# Nanobody designs against a DUF402 domain-containing protein

Target, a DUF402 domain-containing protein from Streptosporangiaceae: MHKRFEAGETAVRRHVWQGKVWSAVPYRVIQDTDEYLVVAGWPGLRGLISTTWISAVANDGGGRDRAIRELASGEWELGWYAWRNTVVRSWYGIDSYFTVRQFFDADNRPLSWYVDFDLPKQRTHLGIDTLDLMLDLVAEPDLSQYRWKDEDEYRQARRLGLISDRDHRHIDAARTEVVAMIERREGPFAHDWTPLRHESWREPTLTDEFNIS

Starting nanobody, numbered sequentially like the target: QVKLEESGGGLVQAGGSLRLSCAASERRLSLYDMAWFRQAPGAEREFVAVIDFLGINTYYADSVKGRFTISRDNAKVTVYLQMNNLKREDTAVYFCAVIENMKGNPKKLKPEYWGQGTQVTVSS

In silico complex, binder last:
Amino acid sequence: MHKRFEAGETAVRRHVWQGKVWSAVPYRVIQDTDEYLVVAGWPGLRGLISTTWISAVANDGGGRDRAIRELASGEWELGWYAWRNTVVRSWYGIDSYFTVRQFFDADNRPLSWYVDFDLPKQRTHLGIDTLDLMLDLVAEPDLSQYRWKDEDEYRQARRLGLISDRDHRHIDAARTEVVAMIERREGPFAHDWTPLRHESWREPTLTDEFNIS
Amino acid sequence: QVKLEESGGGLVQAGGSLRLSCAASERRLSLYDMAWFRQAPGAEREFVAVIDFLGINTYYADSVKGRFTISRDNAKVTVYLQMNNLKREDTAVYFCAVIENMKGNPKKLKPEYWGQGTQVTVSS
Repeated sequence: MHKRFEAGETAVRRHVWQGKVWSAVPYRVIQDTDEYLVVAGWPGLRGLISTTWISAVANDGGGRDRAIRELASGEWELGWYAWRNTVVRSWYGIDSYFTVRQFFDADNRPLSWYVDFDLPKQRTHLGIDTLDLMLDLVAEPDLSQYRWKDEDEYRQARRLGLISDRDHRHIDAARTEVVAMIERREGPFAHDWTPLRHESWREPTLTDEFNIS
Repeated sequence: QVKLEESGGGLVQAGGSLRLSCAASERRLSLYDMAWFRQAPGAEREFVAVIDFLGINTYYADSVKGRFTISRDNAKVTVYLQMNNLKREDTAVYFCAVIENMKGNPKKLKPEYWGQGTQVTVSS
């Protein structure tokens, strides 16, 4: 249906709600299969996201609840931001309600695992579409400890209608699946897909012909 | 039973330096954001600095920017506050705190756990 990306190509991940783009981030493809897409991003990578979310991050996270209300309302504007601090490697399970990320410092030392709970991914000609559902799990690099984050924002998103009862049930199942994979060191947590480093590839960009709508 | 143990306080002359430490009793706290607050006599406890669980993103109260540096060592589950060019107005009990998330205004951070505090006294 849509093309598979070769290693080294650019794939764009969009967050989309009711046909409107909330964010668009270009990533370098590491591996693309029927089941998952693995990508990398580096400091200096530029993307688009809600201006309210950008402001919330600039104010120590203050105003994230307003950004969530704007997402639910369907009324936001996009602005440019730059990824500044880490190398990220992300595993997008196409049919999964989660995405597994690993953060690295500038010397490629692992910092943490970060699991975003999101919608199953829809493939597009430029990459994939999904929506972050506000729930996260973080884990130490050796997977010995983990904790849940942002459950209050998940509950807010539910109250605002961003997360249906059906999606909520799938997220509950996904929480169990992710914990089991962590405990068994399985799937995306087995880390067999160490990617090429930024030095061998140019930073991915959103080009002028890119259609984010 | 969570225990946060501050150390490194004491008496120092204005312009001097101190390094505070806060060791957490439980390994799982390495996945939490951590902060320093302080309370001068007769004043409310005020935010000083916060660092995220990655050890990367930091925020400071305006009164200490450029003089204080927060850092952490997750292997030791310890957060530090390097305080340089100390002033009389820095005299306070300094408290370590564990924060669920660095969301929102630093003055509205919701500490889950507090240390017992360590006294810093800056003489003129």

All structures and outcomes here were computed, and none was checked by experiment.

## 1. G104D + P106T

G104D + P106T ranked about level with the starting design, which remained the working design. In CDR3, Gly104 had made a backbone-to-backbone hydrogen bond with target Gly61, and Pro106 had rested on target Asp60. Asp104 only grazed Asp60 and Thr106 made no lasting contact, although binder Lys103 gained packing on target Asp150. The lost contacts appeared dispensable.

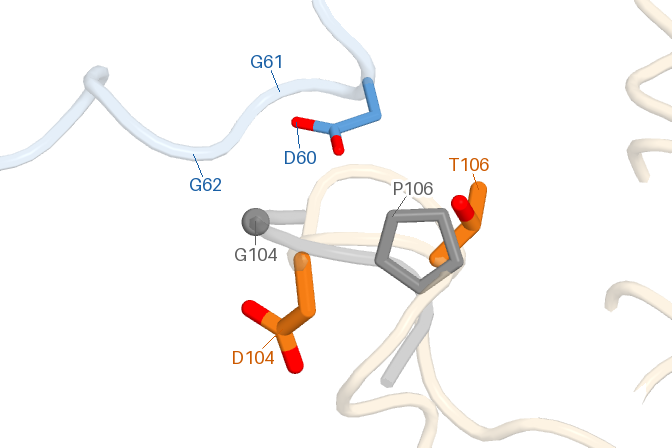
G104D + P106T beside target Asp60, Gly61 and Gly62, with old side chains gray, new ones orange and target residues blue. In every panel, a dashed line is a polar contact in that particular model; some don't hold up in repeat predictions, and the text doesn't count them.

## 2. Y32W + Y59D

Predicted binding was essentially unchanged by Y32W + Y59D, and neither edit was kept. In CDR1, Trp32 lay against target Arg147 as Tyr32 had, consistent with either aromatic ring suiting an arginine neighbor. In CDR2, Asp59 gave up the packing of Tyr59 on target Asp60, again suggesting that this contact mattered little.

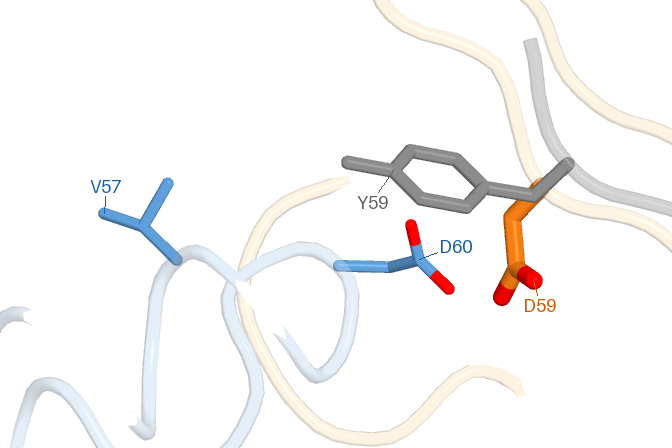
Y59D with target Val57 and Asp60.

## 3. R27Y + Y59H + P106E

R27Y + Y59H + P106E was strongly disfavored by the calculation and was dropped. No reliable binding pose emerged. The edits removed the salt bridge from CDR1 Arg27 to target Glu140 and replaced both residues that had packed on target Asp60. Since Tyr59 and Pro106 had each been replaced before without an overall cost, losing Arg27 was a plausible cause, though placing Glu106 near an acidic residue could also have hurt.

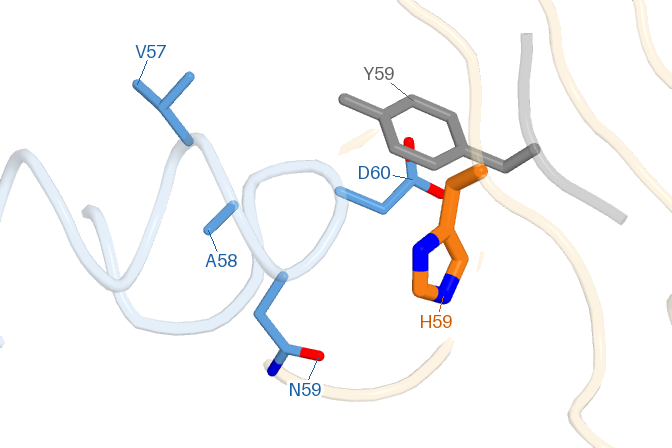
Y59H with target Val57, Ala58, Asn59 and Asp60.

## 4. F53R + E100L

F53R + E100L ranked far worse than the working design and was discarded, as the nanobody could not be placed with confidence. CDR2 Phe53 had packed on target Tyr114 and Val138, a largely nonpolar patch that may accommodate a charge poorly. CDR3 Glu100 had bonded to target Arg147 through its backbone, which leucine could in principle still do, but the edit removed an acid near that arginine.

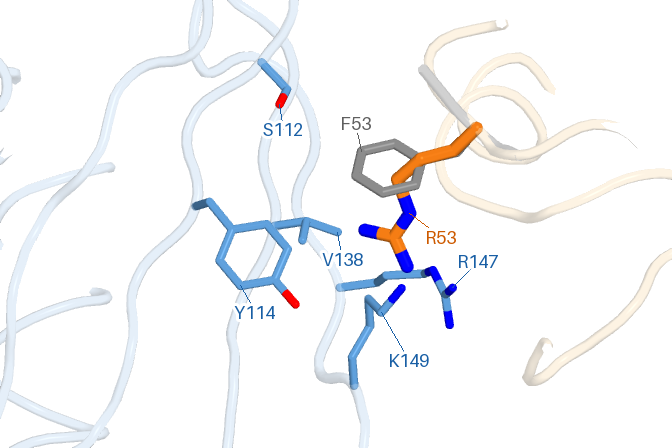
F53R, overlaid on the earlier pose, with target Ser112, Tyr114, Val138, Arg147 and Lys149.

## 5. S30N + L31I

S30N + L31I was expected to reduce affinity and was not retained. In CDR1, Asn30 preserved the hydrogen bond from Ser30 to target Glu140. Like Leu31, Ile31 packed on target Val138, Ala139, Glu140, Gln145, Tyr146 and Arg147, with a backbone hydrogen bond to Arg147. Binder Arg28 and Phe53 even gained packing on target Gln145 and Ser112, respectively. The contacts did not explain the decline, though isoleucine's branching near the backbone may have fitted less well.

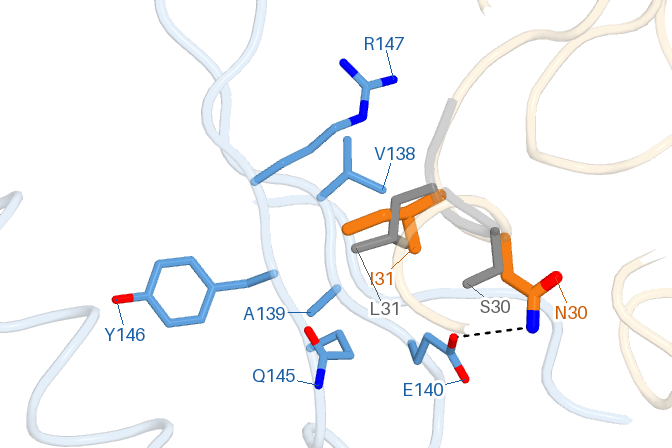
S30N + L31I with target Val138 to Glu140 and Gln145 to Arg147.

## 6. F53I + L54Y

The calculation showed no clear preference for F53I + L54Y, so the working design stood. Ile53 lost the phenylalanine's packing on target Tyr114 and only brushed Val138. Next door in CDR2, Tyr54 kept the contact of Leu54 with target Leu111 and added packing and a hydrogen bond to Ser112. The gain at one position may have offset the loss at the other.

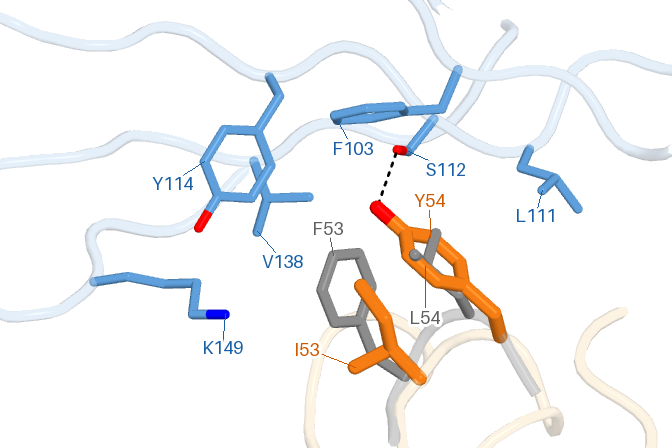
F53I + L54Y with target Phe103, Leu111, Ser112, Tyr114 and Val138.

## 7. F53G + I56F

F53G + I56F was predicted to impair binding severely and was set aside. It produced no trustworthy pose. Glycine left no side chain to cover target Tyr114 and Val138, while phenylalanine added bulk where CDR2 Ile56 had packed on target Asn85. A gap, crowding or both could have been responsible.

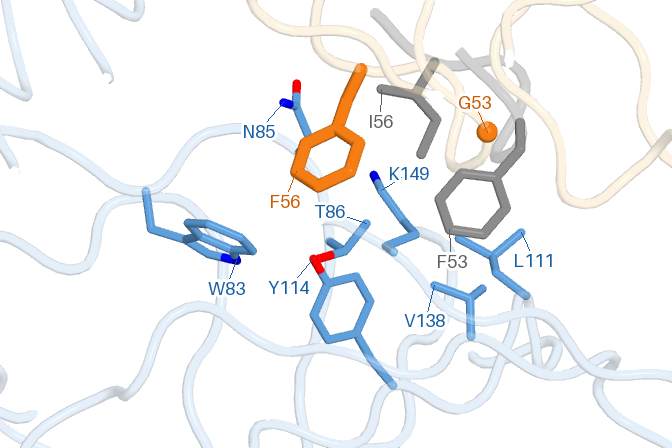
F53G + I56F with target Asn85, Thr86, Leu111, Tyr114 and Val138.

## 8. I56L + N101S

I56L + N101S ranked better and became the working design. Leu56 packed on target Asn85 as isoleucine had. In CDR3, Asn101 had hydrogen-bonded to target Lys149 and Asp150, whereas the shorter Ser101 scarcely reached them. Binder Arg27 gained packing on target Glu140. These changes offered no clear explanation for the improvement, and neither edit could be credited alone.

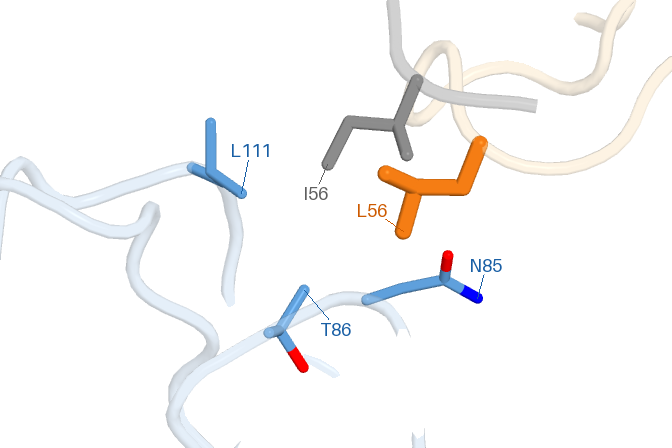
I56L with target Asn85, Thr86 and Leu111.

## 9. S30V + L31Y

A large drop in affinity was expected for S30V + L31Y, which was not carried forward. Its pose could not be established. Valine lacked the hydroxyl with which Ser30 had bonded to target Glu140. Tyrosine put a large ring where Leu31 had nestled between target Val138 and Arg147, and may have been too bulky to preserve the backbone hydrogen bond there.

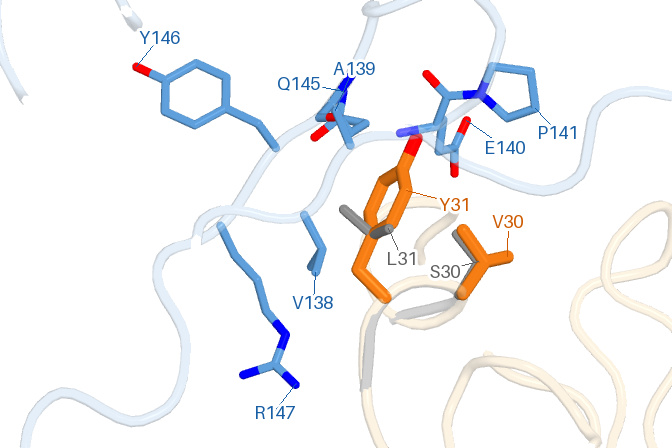
S30V + L31Y, overlaid on the earlier pose, with target Val138 to Pro141 and Gln145 to Arg147.

## 10. S101N + G104L

The calculation disfavored S101N + G104L, leaving the working design in place. The restored Asn101 did not recover its hydrogen bonds to target Lys149 and Asp150. Gly104 had lightly touched target Ala56, Asn59 and Gly61, while Leu104 only skimmed Asp60. Binder Lys108 gained a salt bridge to target Asp65, but Arg27 lost its packing on target Glu140. The leucine may have shifted CDR3 without finding a nonpolar surface to cover.

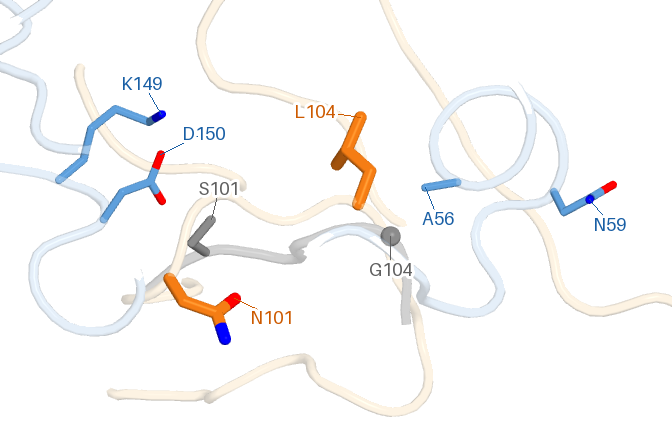
S101N + G104L with target Ala56, Asn59, Lys149 and Asp150.

## 11. S30K + F53Y + K103N

S30K + F53Y + K103N was predicted to improve binding and took over as the working design. Lys30 traded the serine's hydrogen bond to target Glu140 for a glancing contact, and binder Arg27 stopped packing there. Phe53 had been resting on target Tyr114, Val138 and Lys149. Tyr53 kept Val138 and both packed on and hydrogen-bonded to Ser112, a suitable partner for a ring carrying a hydroxyl.

In CDR3, Lys103 had formed salt bridges with target Asp150, Asp152 and Glu153. Asn103 instead hydrogen-bonded to Asp150, packed on target Arg64 and bonded to it backbone to backbone. Binder Ser101 gained a hydrogen bond to Asp150 and binder Lys110 a salt bridge to Asp152, although binder Glu100 now sat near the like charge of Asp152. The new bonds apparently outweighed the losses, but no edit was isolated.

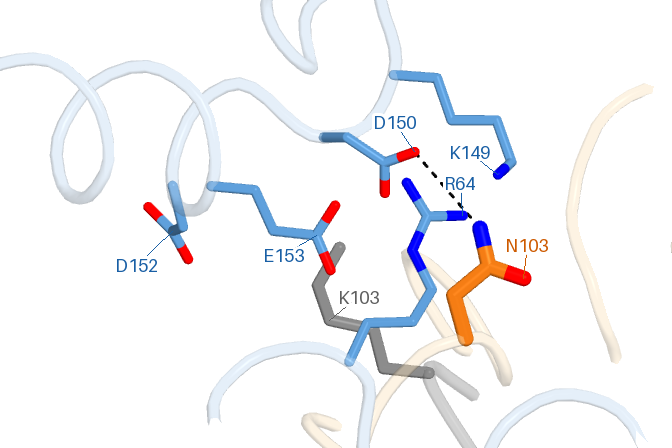
K103N with target Arg64, Lys149, Asp150, Asp152 and Glu153.

## 12. Y53G + L54G + G104T

Y53G + L54G + G104T ranked much worse and was abandoned, with no dependable pose. The glycines stripped CDR2 of the side chains that had covered target Leu111, Ser112 and Val138, and probably loosened the loop. Thr104 added bulk where glycine had just touched target Gly63 and Arg64. Together with design 7, this suggested that position 53 needed a side chain.

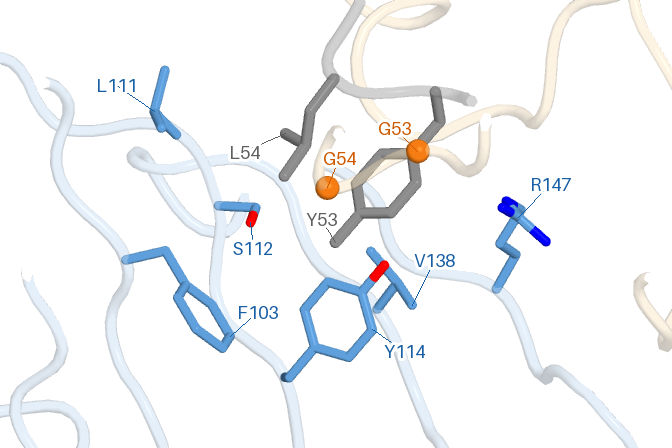
Y53G + L54G with target Phe103, Leu111, Ser112, Tyr114 and Val138.

## 13. Y53R + L56I + N105F

Binding was predicted to suffer greatly with Y53R + L56I + N105F, and the edits were not kept. No convincing pose was found. Ile56 had been compatible with target Asn85 in the starting design, making it a less likely cause. Arg53, as in design 4, replaced a ring on target Val138 with a charge, possibly repelled by nearby target Arg147. Phe105 might also have crowded target Gly62 and Gly63, which CDR3 Asn105 had only grazed.

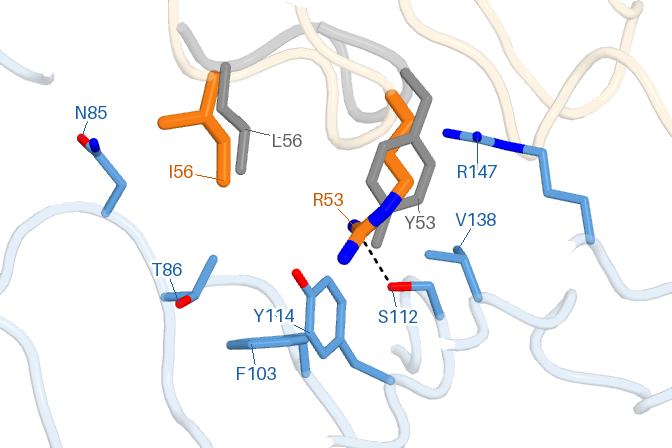
Y53R + L56I with target Asn85, Thr86, Ser112, Tyr114, Val138 and Arg147.

## 14. L31F + Y53F

L31F + Y53F was heavily disfavored by the calculation and went no further. Its placement on the target was uncertain. Phe53 lacked the hydroxyl for target Ser112, but had supported a pose in earlier designs. Phe31 was therefore the likelier cause, echoing design 9 in suggesting that the leucine's site between target Val138 and Arg147 had little room for a ring.

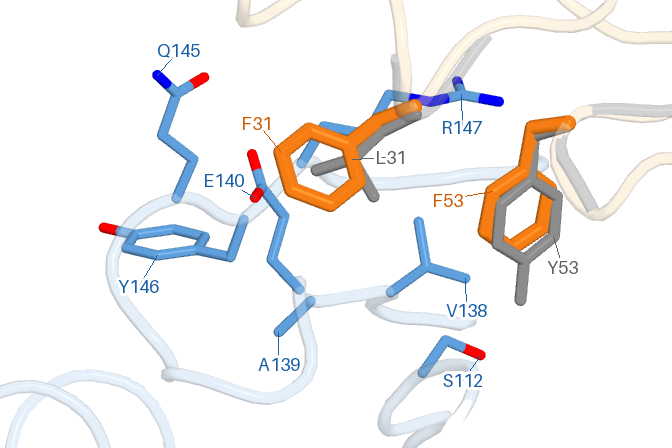
L31F + Y53F, overlaid on the earlier pose, with target Ser112, Val138 to Glu140 and Gln145 to Arg147.

## 15. G104K + P106E

G104K + P106E ranked worse, so the working design was unchanged. Lys104 lost the glycine's light contact with target Gly63 and Arg64. Glu106 brushed target Gly61 and Gly62, where Pro106 had brushed Asn59. Neither new charge found a partner on the target, and the links from binder Ser101 to target Asp150 and binder Lys110 to target Asp152 disappeared, suggesting that CDR3 had been displaced.

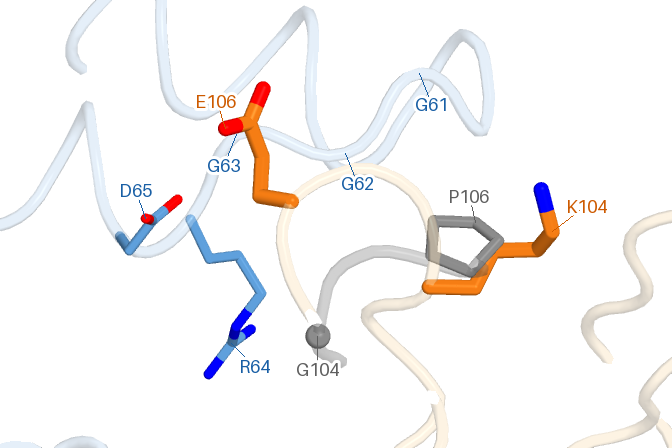
G104K + P106E, with the earlier binder overlaid on the new pose, beside target Gly61 to Asp65.

## 16. M34R + E100D

M34R + E100D was expected to enhance affinity and became the working design. In CDR1, neither Met34 nor Arg34 made sustained contact with the target. Asp100 kept the backbone hydrogen bond to target Arg147, and added a salt bridge to it and a hydrogen bond to the backbone of target Asp150. It lay near the like charges of Asp150 and Asp152, and binder Lys110 lost its salt bridge to Asp152. The shorter acid probably placed its charge better, though an indirect effect of Arg34 could not be excluded.

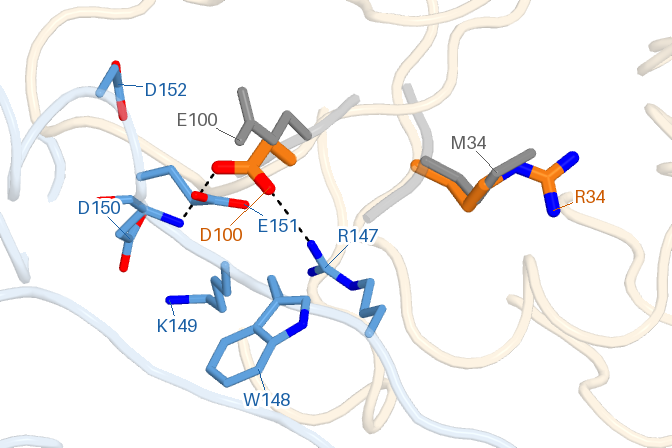
M34R + E100D with target Arg147 to Asp152.

## What the predictions favored

Design 16 was the best overall, ranking far better than the start with a confidently predicted interface. It carried S30K + M34R + F53Y + I56L + E100D + N101S + K103N.

Its sequence: QVKLEESGGGLVQAGGSLRLSCAASERRLKLYDRAWFRQAPGAEREFVAVIDYLGLNTYYADSVKGRFTISRDNAKVTVYLQMNNLKREDTAVYFCAVIDSMNGNPKKLKPEYWGQGTQVTVSS

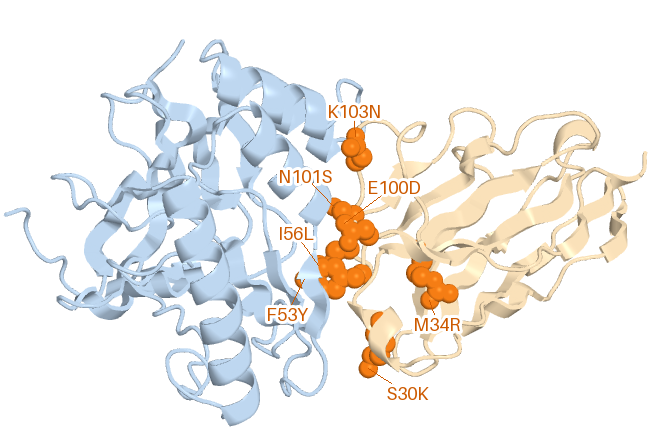
The final complex, with the target pale blue, the binder pale orange and side chains that differ from the start as orange spheres.

Because edits were always combined, preferences at single positions remained inferences. The predictions favored leucine at binder position 31, packed against target Val138 to Glu140 and Gln145 to Arg147 and bonded through its backbone to Arg147. That arginine also engaged an aromatic ring at binder position 32 and a short acid at 100. Positive charges suited the neighboring acidic loop: in the final model, binder Arg27 and Lys30 formed salt bridges with target Glu140, and Arg27 also reached Asp142 and Ser144.

In CDR2, the favored pattern was tyrosine at 53 against target Ser112 and Val138, leucine or tyrosine at 54 on target Leu111, and leucine at 56 on target Asn85, with binder Asn57 bonding to target Arg84 and Asn85. In CDR3, small polar side chains fared well. Ser101 bonded to target Arg64, Lys149 and Asp150, and Asn103 to the Arg64 backbone, while binder Lys108 paired with target Asp65.

The predictions argued most consistently against aromatic rings at binder position 31 and against glycine or arginine at 53. More tentatively, they disfavored removing Arg27 and replacing Gly104, where only aspartate appeared in a design that held its rank.